The target was the transcriptional regulator SlyA, possibly only one domain of it, and the binder a nanobody; both chains are numbered sequentially as shown.

SlyA: MRTKINPDSFGFLISDIGRLSRGVFEREIEAAELPVTAAEARVLAHMARCGATRQHMLAESLGMTPMSLTGFLDRLEAAELIARTADPNDRRAKIASLTPRANDILSQIAQAGARVETIISEGLTPEQWQTFRATALTLRQNLSASRGATCKSEAAE

Starting nanobody: QVQLVESGGGLVQPGGRLRLSCAASGFDLSLFDVQWYRQSPGTERELVAAIMGLRDNTDYGDSVKGRFTISRDNAKTTVYLEMNSLKPEDTATYYCSASGYLFEYWGRGTQVTVSS

Folding the sequences together gives this model.
């Protein structure tokens, strides 16, 4: 008896969609020639999603090592796009947040990345696309109840 | 800086018409999916109409289909909601949103009141 891998299983589909959509986003950002790298743009967009949050939680939700994230935050802080402050309740932790200066670059990132959703949803009706998103929200909620975390604003801490 | 601004709301009699506008400064609205939502006090926000980025495919909520039309202007900087045959149950604050990959923007809303 042979075990057959299903290449179109849920597990492979969701992993592939995540990886491929990130690749499209990064290519669109690079083509826009912004004053941030594609990886930096992704970090900034994620910080806009989460709000002010601890660095270790930010690394976890981005799927990065703490060392990799620190490198990005050092560059972004030097560019005055983010700020880091000590957590008053845990002196070993830093809270990372966007500065007002990030607003313009975030708008440029949004414009450069706007084609990504159009590319992904090609051939779908607005109803099909909205149904997919609604379903995906339910899936994420179920996974968060089983101990997954995304950001502090998701209340999954 | 990016800002969505709704306009065109007001008081109108049943059977009347209004045209709502959603305008953006600082970014190309044609690249984004744009939605109109509405909310009456004590209710949840309801999707009214949607137009998809670049493709201009449209969709409508059941309660407004055939009466409302969403469209973009030729310059793609403004999205319209043409509202015809207005009814008292259309009374709500109408919100414009623009959504794309990772990003979502909202306007402050414009009031539409349908009464005699």
């Amino acid at each position: 008896m042979r075990t057959k891998i299903n290449p179109d299983s849920f597990g492979f589909l969701i992993s592939d969609i995540g990886r491929l959509s990130r690749g499209v986003f990064e290519r669109e950002i690079e083509a826009a020639e912004l004053p941030v790298t594609a990886a930096e743009a992704r970090v900034l967009a994620h910080m806009a999603r989460c709000g002010a949050t601890r660095q270790h939680m930010l690394a976890e939700s981005l799927g990065m090592t703490p060392m990799s994230l620190t490198g990005f935050l050092d560059r972004l802080e030097a560019a005055e796009l983010i700020a880091r402050t000590a957590d008053p309740n845990d002196r070993r932790a830093k809270i990372a947040s966007l500065t007002p200066r990030a607003n313009d670059i975030l708008s440029q990132i949004a414009q450069a990345g706007a084609r990504v959703e159009t590319i992904i949803s090609e051939g779908l009706t607005p109803e099909q696309w909205q149904t997919f998103r609604a379903t995906a929200l339910t899936l994420r909620q179920n996974l968060s109840a089983s101990r997954g975390a995304t950001c502090k604003s998701e209340a999954a801490e | 800086q990016v800002q969505l601004v709704e306009s065109g709301g007001g008081l109108v009699q049943p059977g009347g018409r209004l045209r709502l506008s959603c305008a953006a400064s600082g970014f190309d609205l044609s690249l984004f999916d744009v939605q109109w939502y509405r909310q009456s006090p004590g209710t949840e926000r309801e999707l009214v109409a949607a137009i998809m980025g670049l493709r201009d495919n449209t969709d409508y909520g059941d309660s407004v289909k055939g009466r409302f039309t969403i469209s973009r202007d030729n310059a793609k900087t403004t999205v319209y909601l043409e509202m015809n045959s207005l009814k008292p149950e259309d009374t709500a604050t109408y919100y414009c949103s623009a959504s794309g990959y990772l990003f979502e923007y909202w306007g402050r809303g414009t009031q539409v009141t349908v009464s005699s």

Whether each change helped or hurt binding, like every structure described, was computed and never checked by measurement.

The first variant combined G53T in CDR2 with Y105R in CDR3. It is this pair whose consequences for binding are reported here: predicted binding worsened greatly, and the starting design stayed the current lead. In that lead, the binder's G53 came only near the target's T118, while Y105 laid its ring against A110 on a helix. The variant gave no reliable modelled pose, so its new contacts could not be read. A likely reason is that charged arginine suits the small, apolar A110 less well than an aromatic ring, though the G53T swap could have contributed.

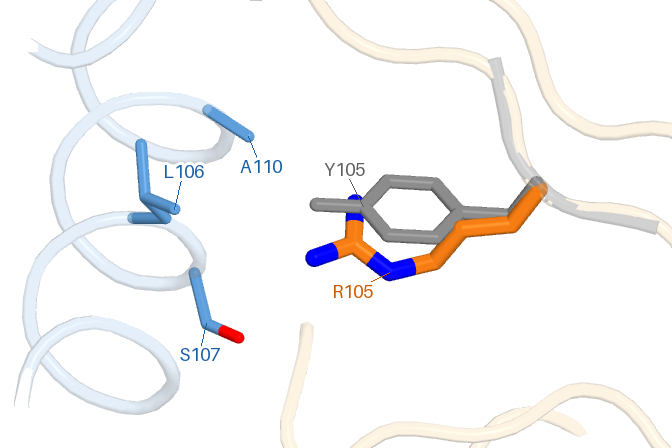
Close-up of Y105R laid onto the earlier design's pose, with the old side chain gray, the new one orange and the target's L106, S107 and A110 blue. In every panel, a dashed line is a polar contact in that particular model; the text counts only contacts that most of the models share.

Next came D33F in CDR1 with D59F in CDR2. Together, D33F + D59F in the binder were predicted to raise affinity for the target, and both were carried forward. D33 had sat close to the target's E117, and D59 close to E127, each pairing negative with negative. In the new model F33 covered P126 and W129, while F59 rested on P126 and the E127 side chain. Nearby, R55 gave up its hydrogen bonds to T118 and S121 for a salt bridge with E122. Removing two like-charge clashes and adding apolar surface probably explains the gain, but the two swaps were not separated.

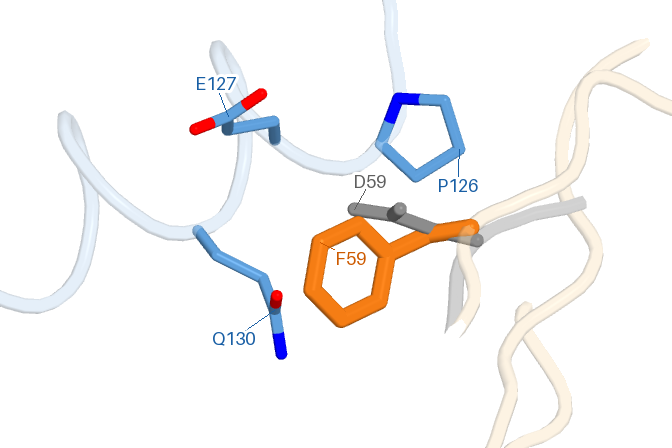
Close-up of D59F, with the target's P126, E127 and Q130.

The third variant paired F32I in CDR1 with Y101G in CDR3. Judged against the current lead, the F32I + Y101G variant's predicted hold on the target was far looser, and neither swap was kept. F32 had touched A114. Y101 had done much more: it hydrogen-bonded to S21, made a backbone hydrogen bond to E117, and lay among S21, F25, V116 and I120. No dependable pose emerged for the variant. Glycine has no side chain to replace any of tyrosine's contacts, which may account for much of the loss.

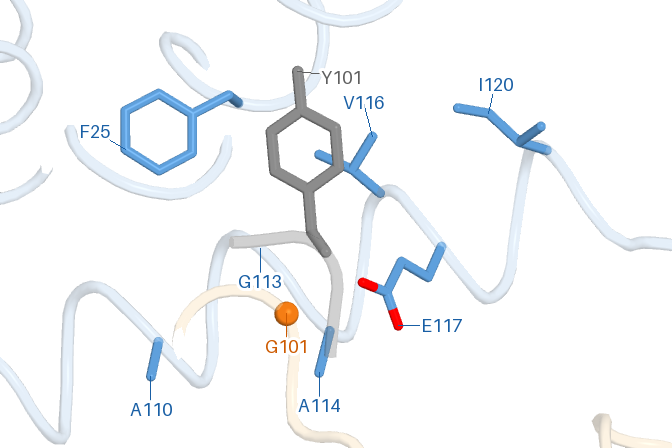
Close-up of Y101G, with the target's F25, A110, G113, A114, V116, E117 and I120.

G100I and Y105W, both in CDR3, were then tried together. Against the current lead, G100I + Y105W was predicted to leave the binder a far poorer one, and it was dropped. G100 had only skirted the target's G113, A114 and E117, and Y105 had rested on A110. Again the model settled on no trustworthy pose. Both swaps added bulk, so crowding is a reasonable guess, but the result does not say at which position.

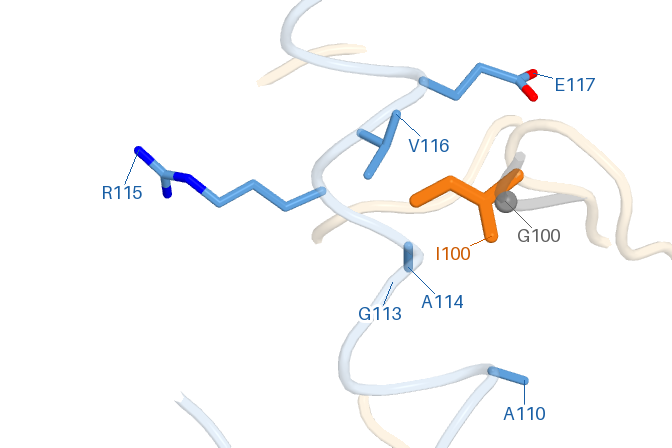
Close-up of G100I laid onto the earlier design's pose, with the target's A110, G113, A114, R115, V116 and E117.

The following variant carried L31F in CDR1 and L102F in CDR3. Predicted engagement of the target by the L31F + L102F variant intensified, and both phenylalanines joined the lead. L31 had touched A114 and R115 and made a backbone hydrogen bond to T118; F31 kept all of that and added side-chain contact with T118. L102 had met only F25, whereas F102 also reached R42 and A45. The larger aromatic side chains probably helped by covering more of the target, enough to offset the modelled loss of hydrogen bonds from S99 and Y101 to E117.

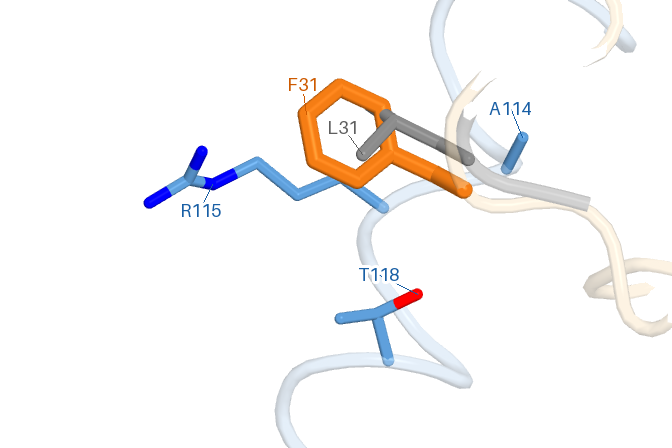
Close-up of L31F, with the target's A114, R115 and T118.

T58N in CDR2 was joined with Y101N in CDR3. Introduced into the binder, T58N + Y101N gave a predicted affinity that was severely compromised, so the lead stood. Residue 58 came no more than near P126 either way. At 101, asparagine kept contact with V116 and made a backbone hydrogen bond to E117, but lost the side-chain hydrogen bond to S21 and the contacts with S21 and F25. Losing the aromatic ring looks the likelier cause, since position 58 hardly changed.

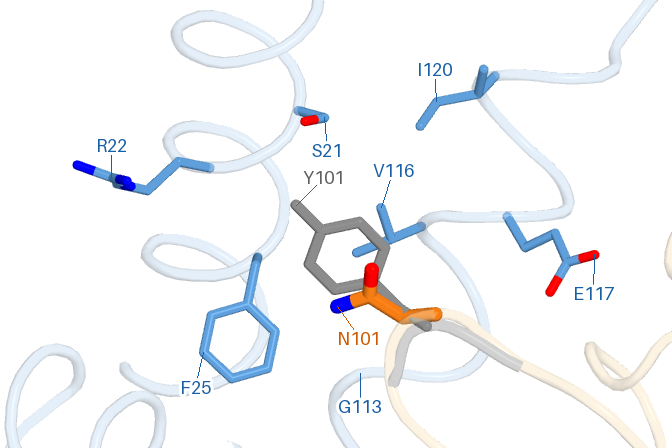
Close-up of Y101N, with the target's S21, R22, F25, G113, V116, E117 and I120.

D28N in CDR1 accompanied G100N in CDR3. It is D28N + G100N whose consequences come next: predicted binding worsened greatly, and the lead was retained. D28 had held Q111 through a backbone hydrogen bond, and G100 had lain near E117 without firm contact. The variant's pose was too uncertain to show what either asparagine did. A side chain at 100 may have been too large for the space, but D28N cannot be excluded.

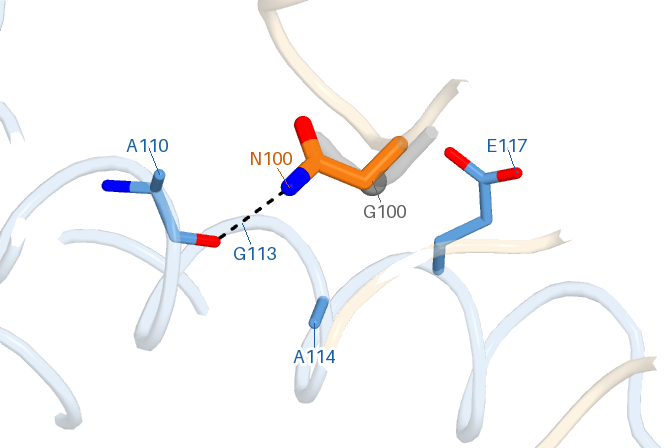
Close-up of G100N, with the target's A110, G113, A114 and E117.

Two CDR2 swaps followed, A50N and G53L. A50N + G53L in the binder was predicted to lower affinity for the target greatly, and neither was adopted. Residue 50 remained loosely placed near P126, and L53 found no lasting contact. The larger changes were elsewhere: F33 left P126 and Q130 for E117, and F31 lost T118, although R55 gained a hydrogen bond to the T118 backbone. Polar or bulkier side chains here may have disturbed the neighbouring aromatics, but the contacts do not identify which swap did so.

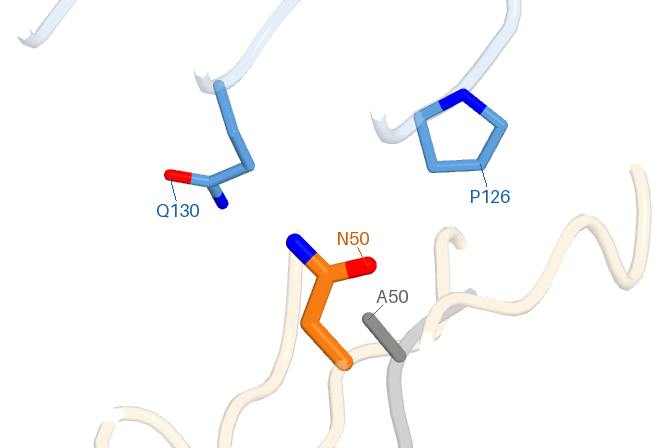
Close-up of A50N, with the target's P126 and Q130.

L54T in CDR2 was combined with Y101N in CDR3. Judged against the current lead, the L54T + Y101N variant's predicted hold on the target was far looser; the lead did not change. L54 had lain against T118, while T54 only approached T118 and E122. N101 again lost the hydrogen bond to S21 and the contacts with S21 and F25, keeping V116 and a backbone hydrogen bond to E117. Y101N had now appeared with two different partners and a large predicted loss both times, which strengthens the case against it without isolating it.

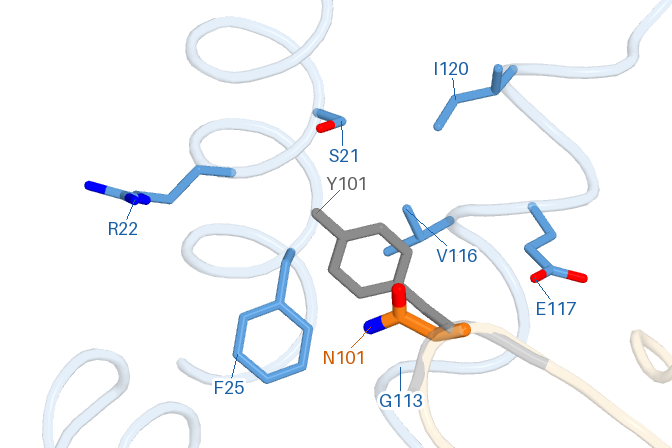
Close-up of Y101N in the variant that also carried L54T, with the target's S21, R22, F25, G113, V116, E117 and I120.

F33V in CDR1 and Y101P in CDR3 were introduced together. Against the current lead, F33V + Y101P was predicted to leave the binder a far poorer one, and both were discarded. F33 had spanned P126, W129 and Q130, and Y101 had filled its place around S21, F25 and V116. No convincing pose was found. Both swaps removed an aromatic ring, and valine is too small to cover what phenylalanine did, so lost contact surface is the simplest inference.

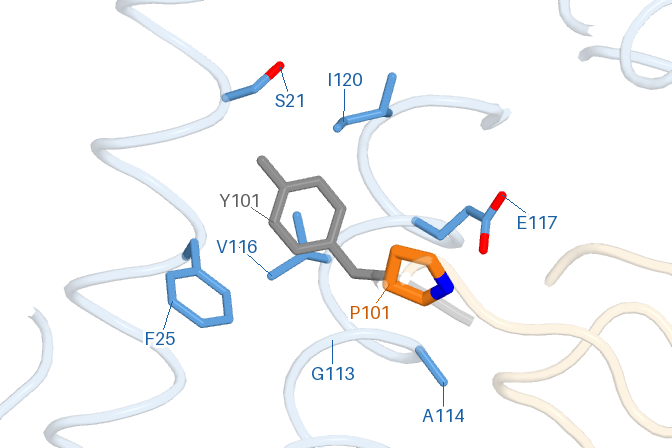
Close-up of Y101P, with the target's S21, F25, G113, A114, V116, E117 and I120.

F32S in CDR1 was tested with F103W in CDR3. Predicted engagement of the target by the F32S + F103W variant waned, plainly but less drastically than in many others, and the lead stayed. S32 lost F32's firm contact with A114. W103 still met A45, I109 and A110 but no longer L106, and Y105 lost its contact with A110. Small, polar serine is a poor substitute for phenylalanine beside alanine, and tryptophan's extra size brought no added contact at its own position.

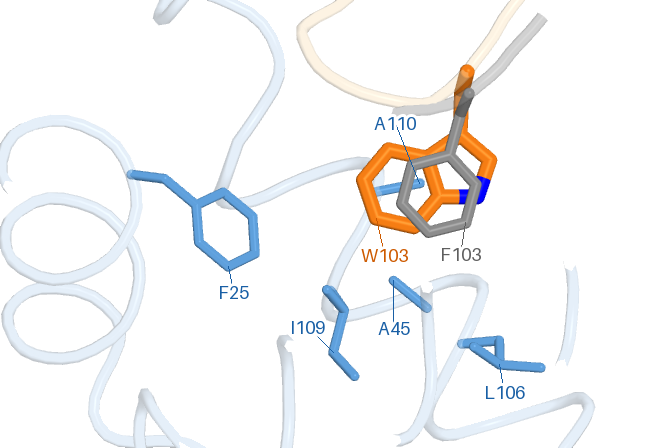
Close-up of F103W, with the target's F25, A45, L106, I109 and A110.

F31I in CDR1 was paired with G100L in CDR3. Introduced into the binder, F31I + G100L gave a predicted affinity that was severely compromised, so neither advanced. I31 kept T118, including the backbone hydrogen bond, but lost A114 and R115. L100 gained contact with A110 and A114, while F103 moved off A45. The new leucine contacts evidently did not compensate in the prediction; a less extensive side chain at 31 and crowding at 100 are both plausible causes.

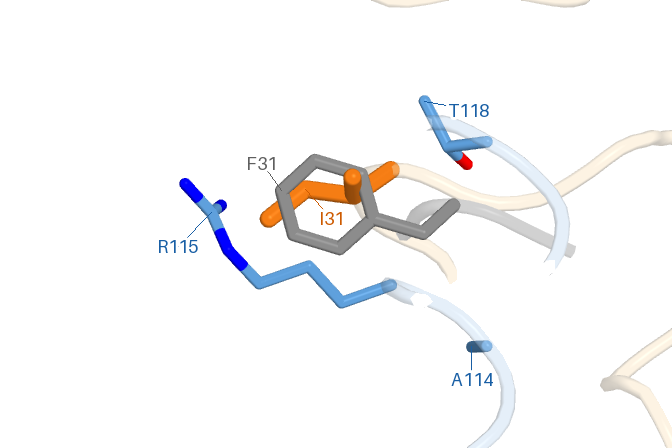
Close-up of F31I, with the target's A114, R115 and T118.

The next pair was D28Y in CDR1 and N57T in CDR2. It is D28Y + N57T whose consequences are reported now: predicted binding improved, and both swaps entered the lead. Y28 kept the backbone hydrogen bond to Q111. N57 had used its side chain to hydrogen-bond to the backbone of L124; T57 gave that up and lay against P126 instead. Threonine's methyl group may suit proline better than asparagine's amide, though D28Y's share of the gain is unknown.

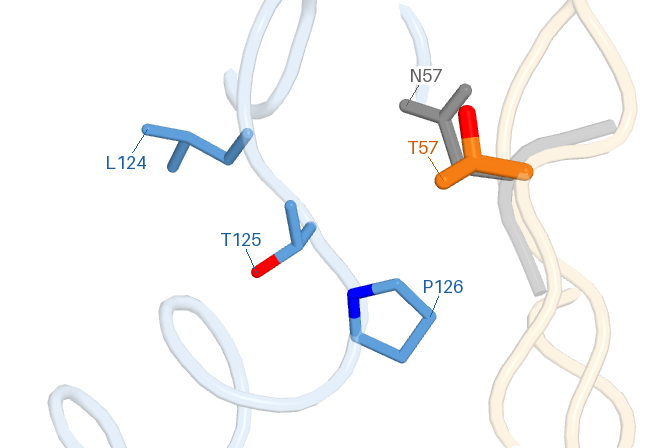
Close-up of N57T, with the target's L124, T125 and P126.

Y28F in CDR1 was then combined with L54G in CDR2. Y28F + L54G in the binder was predicted to raise affinity for the target, and the pair was carried forward. Taken alone, the local contacts would not have suggested this: F28 lost the backbone hydrogen bond to Q111, and G54 merely neared T118, where L54 had made firm contact. Elsewhere, F31 regained T118 with its side chain, and R55 hydrogen-bonded to the backbones of S121 and L124. Those R55 bonds may have contributed, but the gain is not fully explained.

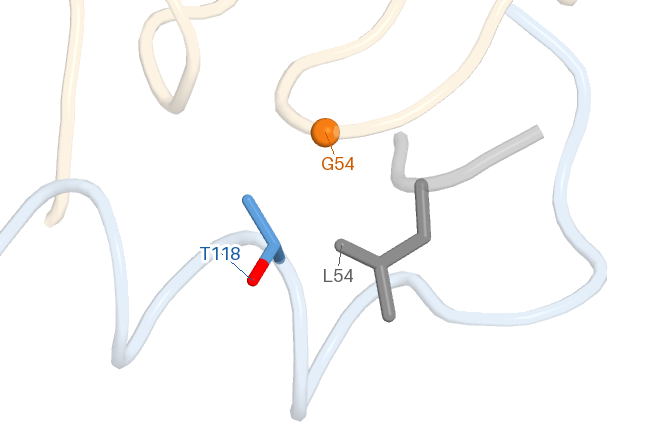
Close-up of L54G, with the target's T118.

The last variant joined F27Y in CDR1 to G100L in CDR3. Judged against the current lead, the F27Y + G100L variant's predicted hold on the target was far looser, and it was set aside. F27 had touched S107 and Q111; Y27 kept S107, lost Q111 and gained a hydrogen bond to D104. L100 again reached A110 and A114, yet F31 lost A114, R115 and T118 together. The added hydrogen bond apparently could not offset that disruption, whose source among the two swaps is unclear.

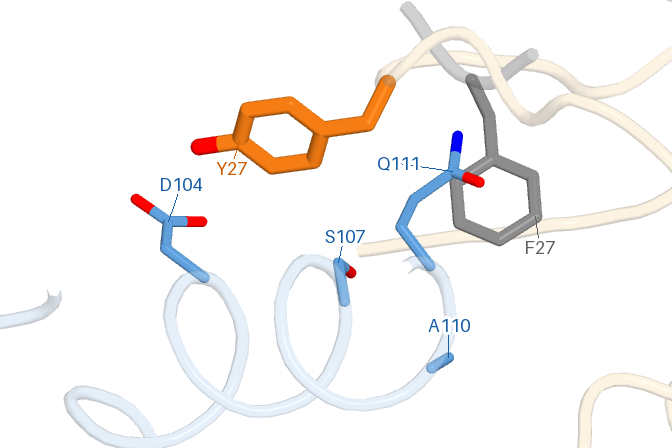
Close-up of F27Y, with the target's D104, S107, A110 and Q111.

The best design overall was therefore the Y28F + L54G variant, predicted to bind far better than the start. It differs by D28F, L31F, D33F, L54G, N57T, D59F and L102F.

Final nanobody: QVQLVESGGGLVQPGGRLRLSCAASGFFLSFFFVQWYRQSPGTERELVAAIMGGRDTTFYGDSVKGRFTISRDNAKTTVYLEMNSLKPEDTATYYCSASGYFFEYWGRGTQVTVSS

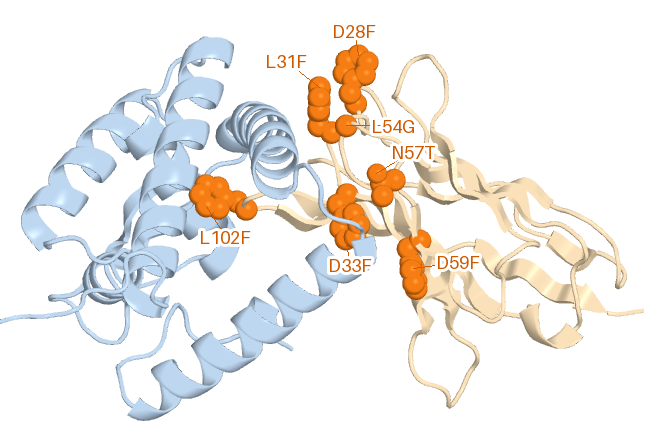
The whole final complex, with the target pale blue, the binder pale orange and the side chains that differ from the start as orange spheres.

The predictions favor a binder that meets this largely helical surface of SlyA with aromatic side chains. In CDR1, phenylalanine at 31 covers A114, R115 and T118, and at 33 it covers P126, W129 and Q130; F32 also appears worth keeping beside A110 and A114. In CDR2, F59 and T57 suit the P126 region, M52 adds contact with W129, and R55 supplies polar bonds to the 121–124 loop. In CDR3, Y101 looks central: glycine, asparagine and proline there all accompanied large predicted losses, always with a partner swap. F102 and F103 cover the apolar patch around F25, A45 and I109, and Y105 rests on A110.

Acidic residues at 33 and 59 are best avoided, because they face E117 and E127. Glycine seems the safest choice at 100, where isoleucine, asparagine and leucine all came with large predicted losses, though never alone. Glycine was also tolerated at 54, so not every position near the target needs a large side chain. Since every variant carried two swaps, these lessons about single positions remain inferences.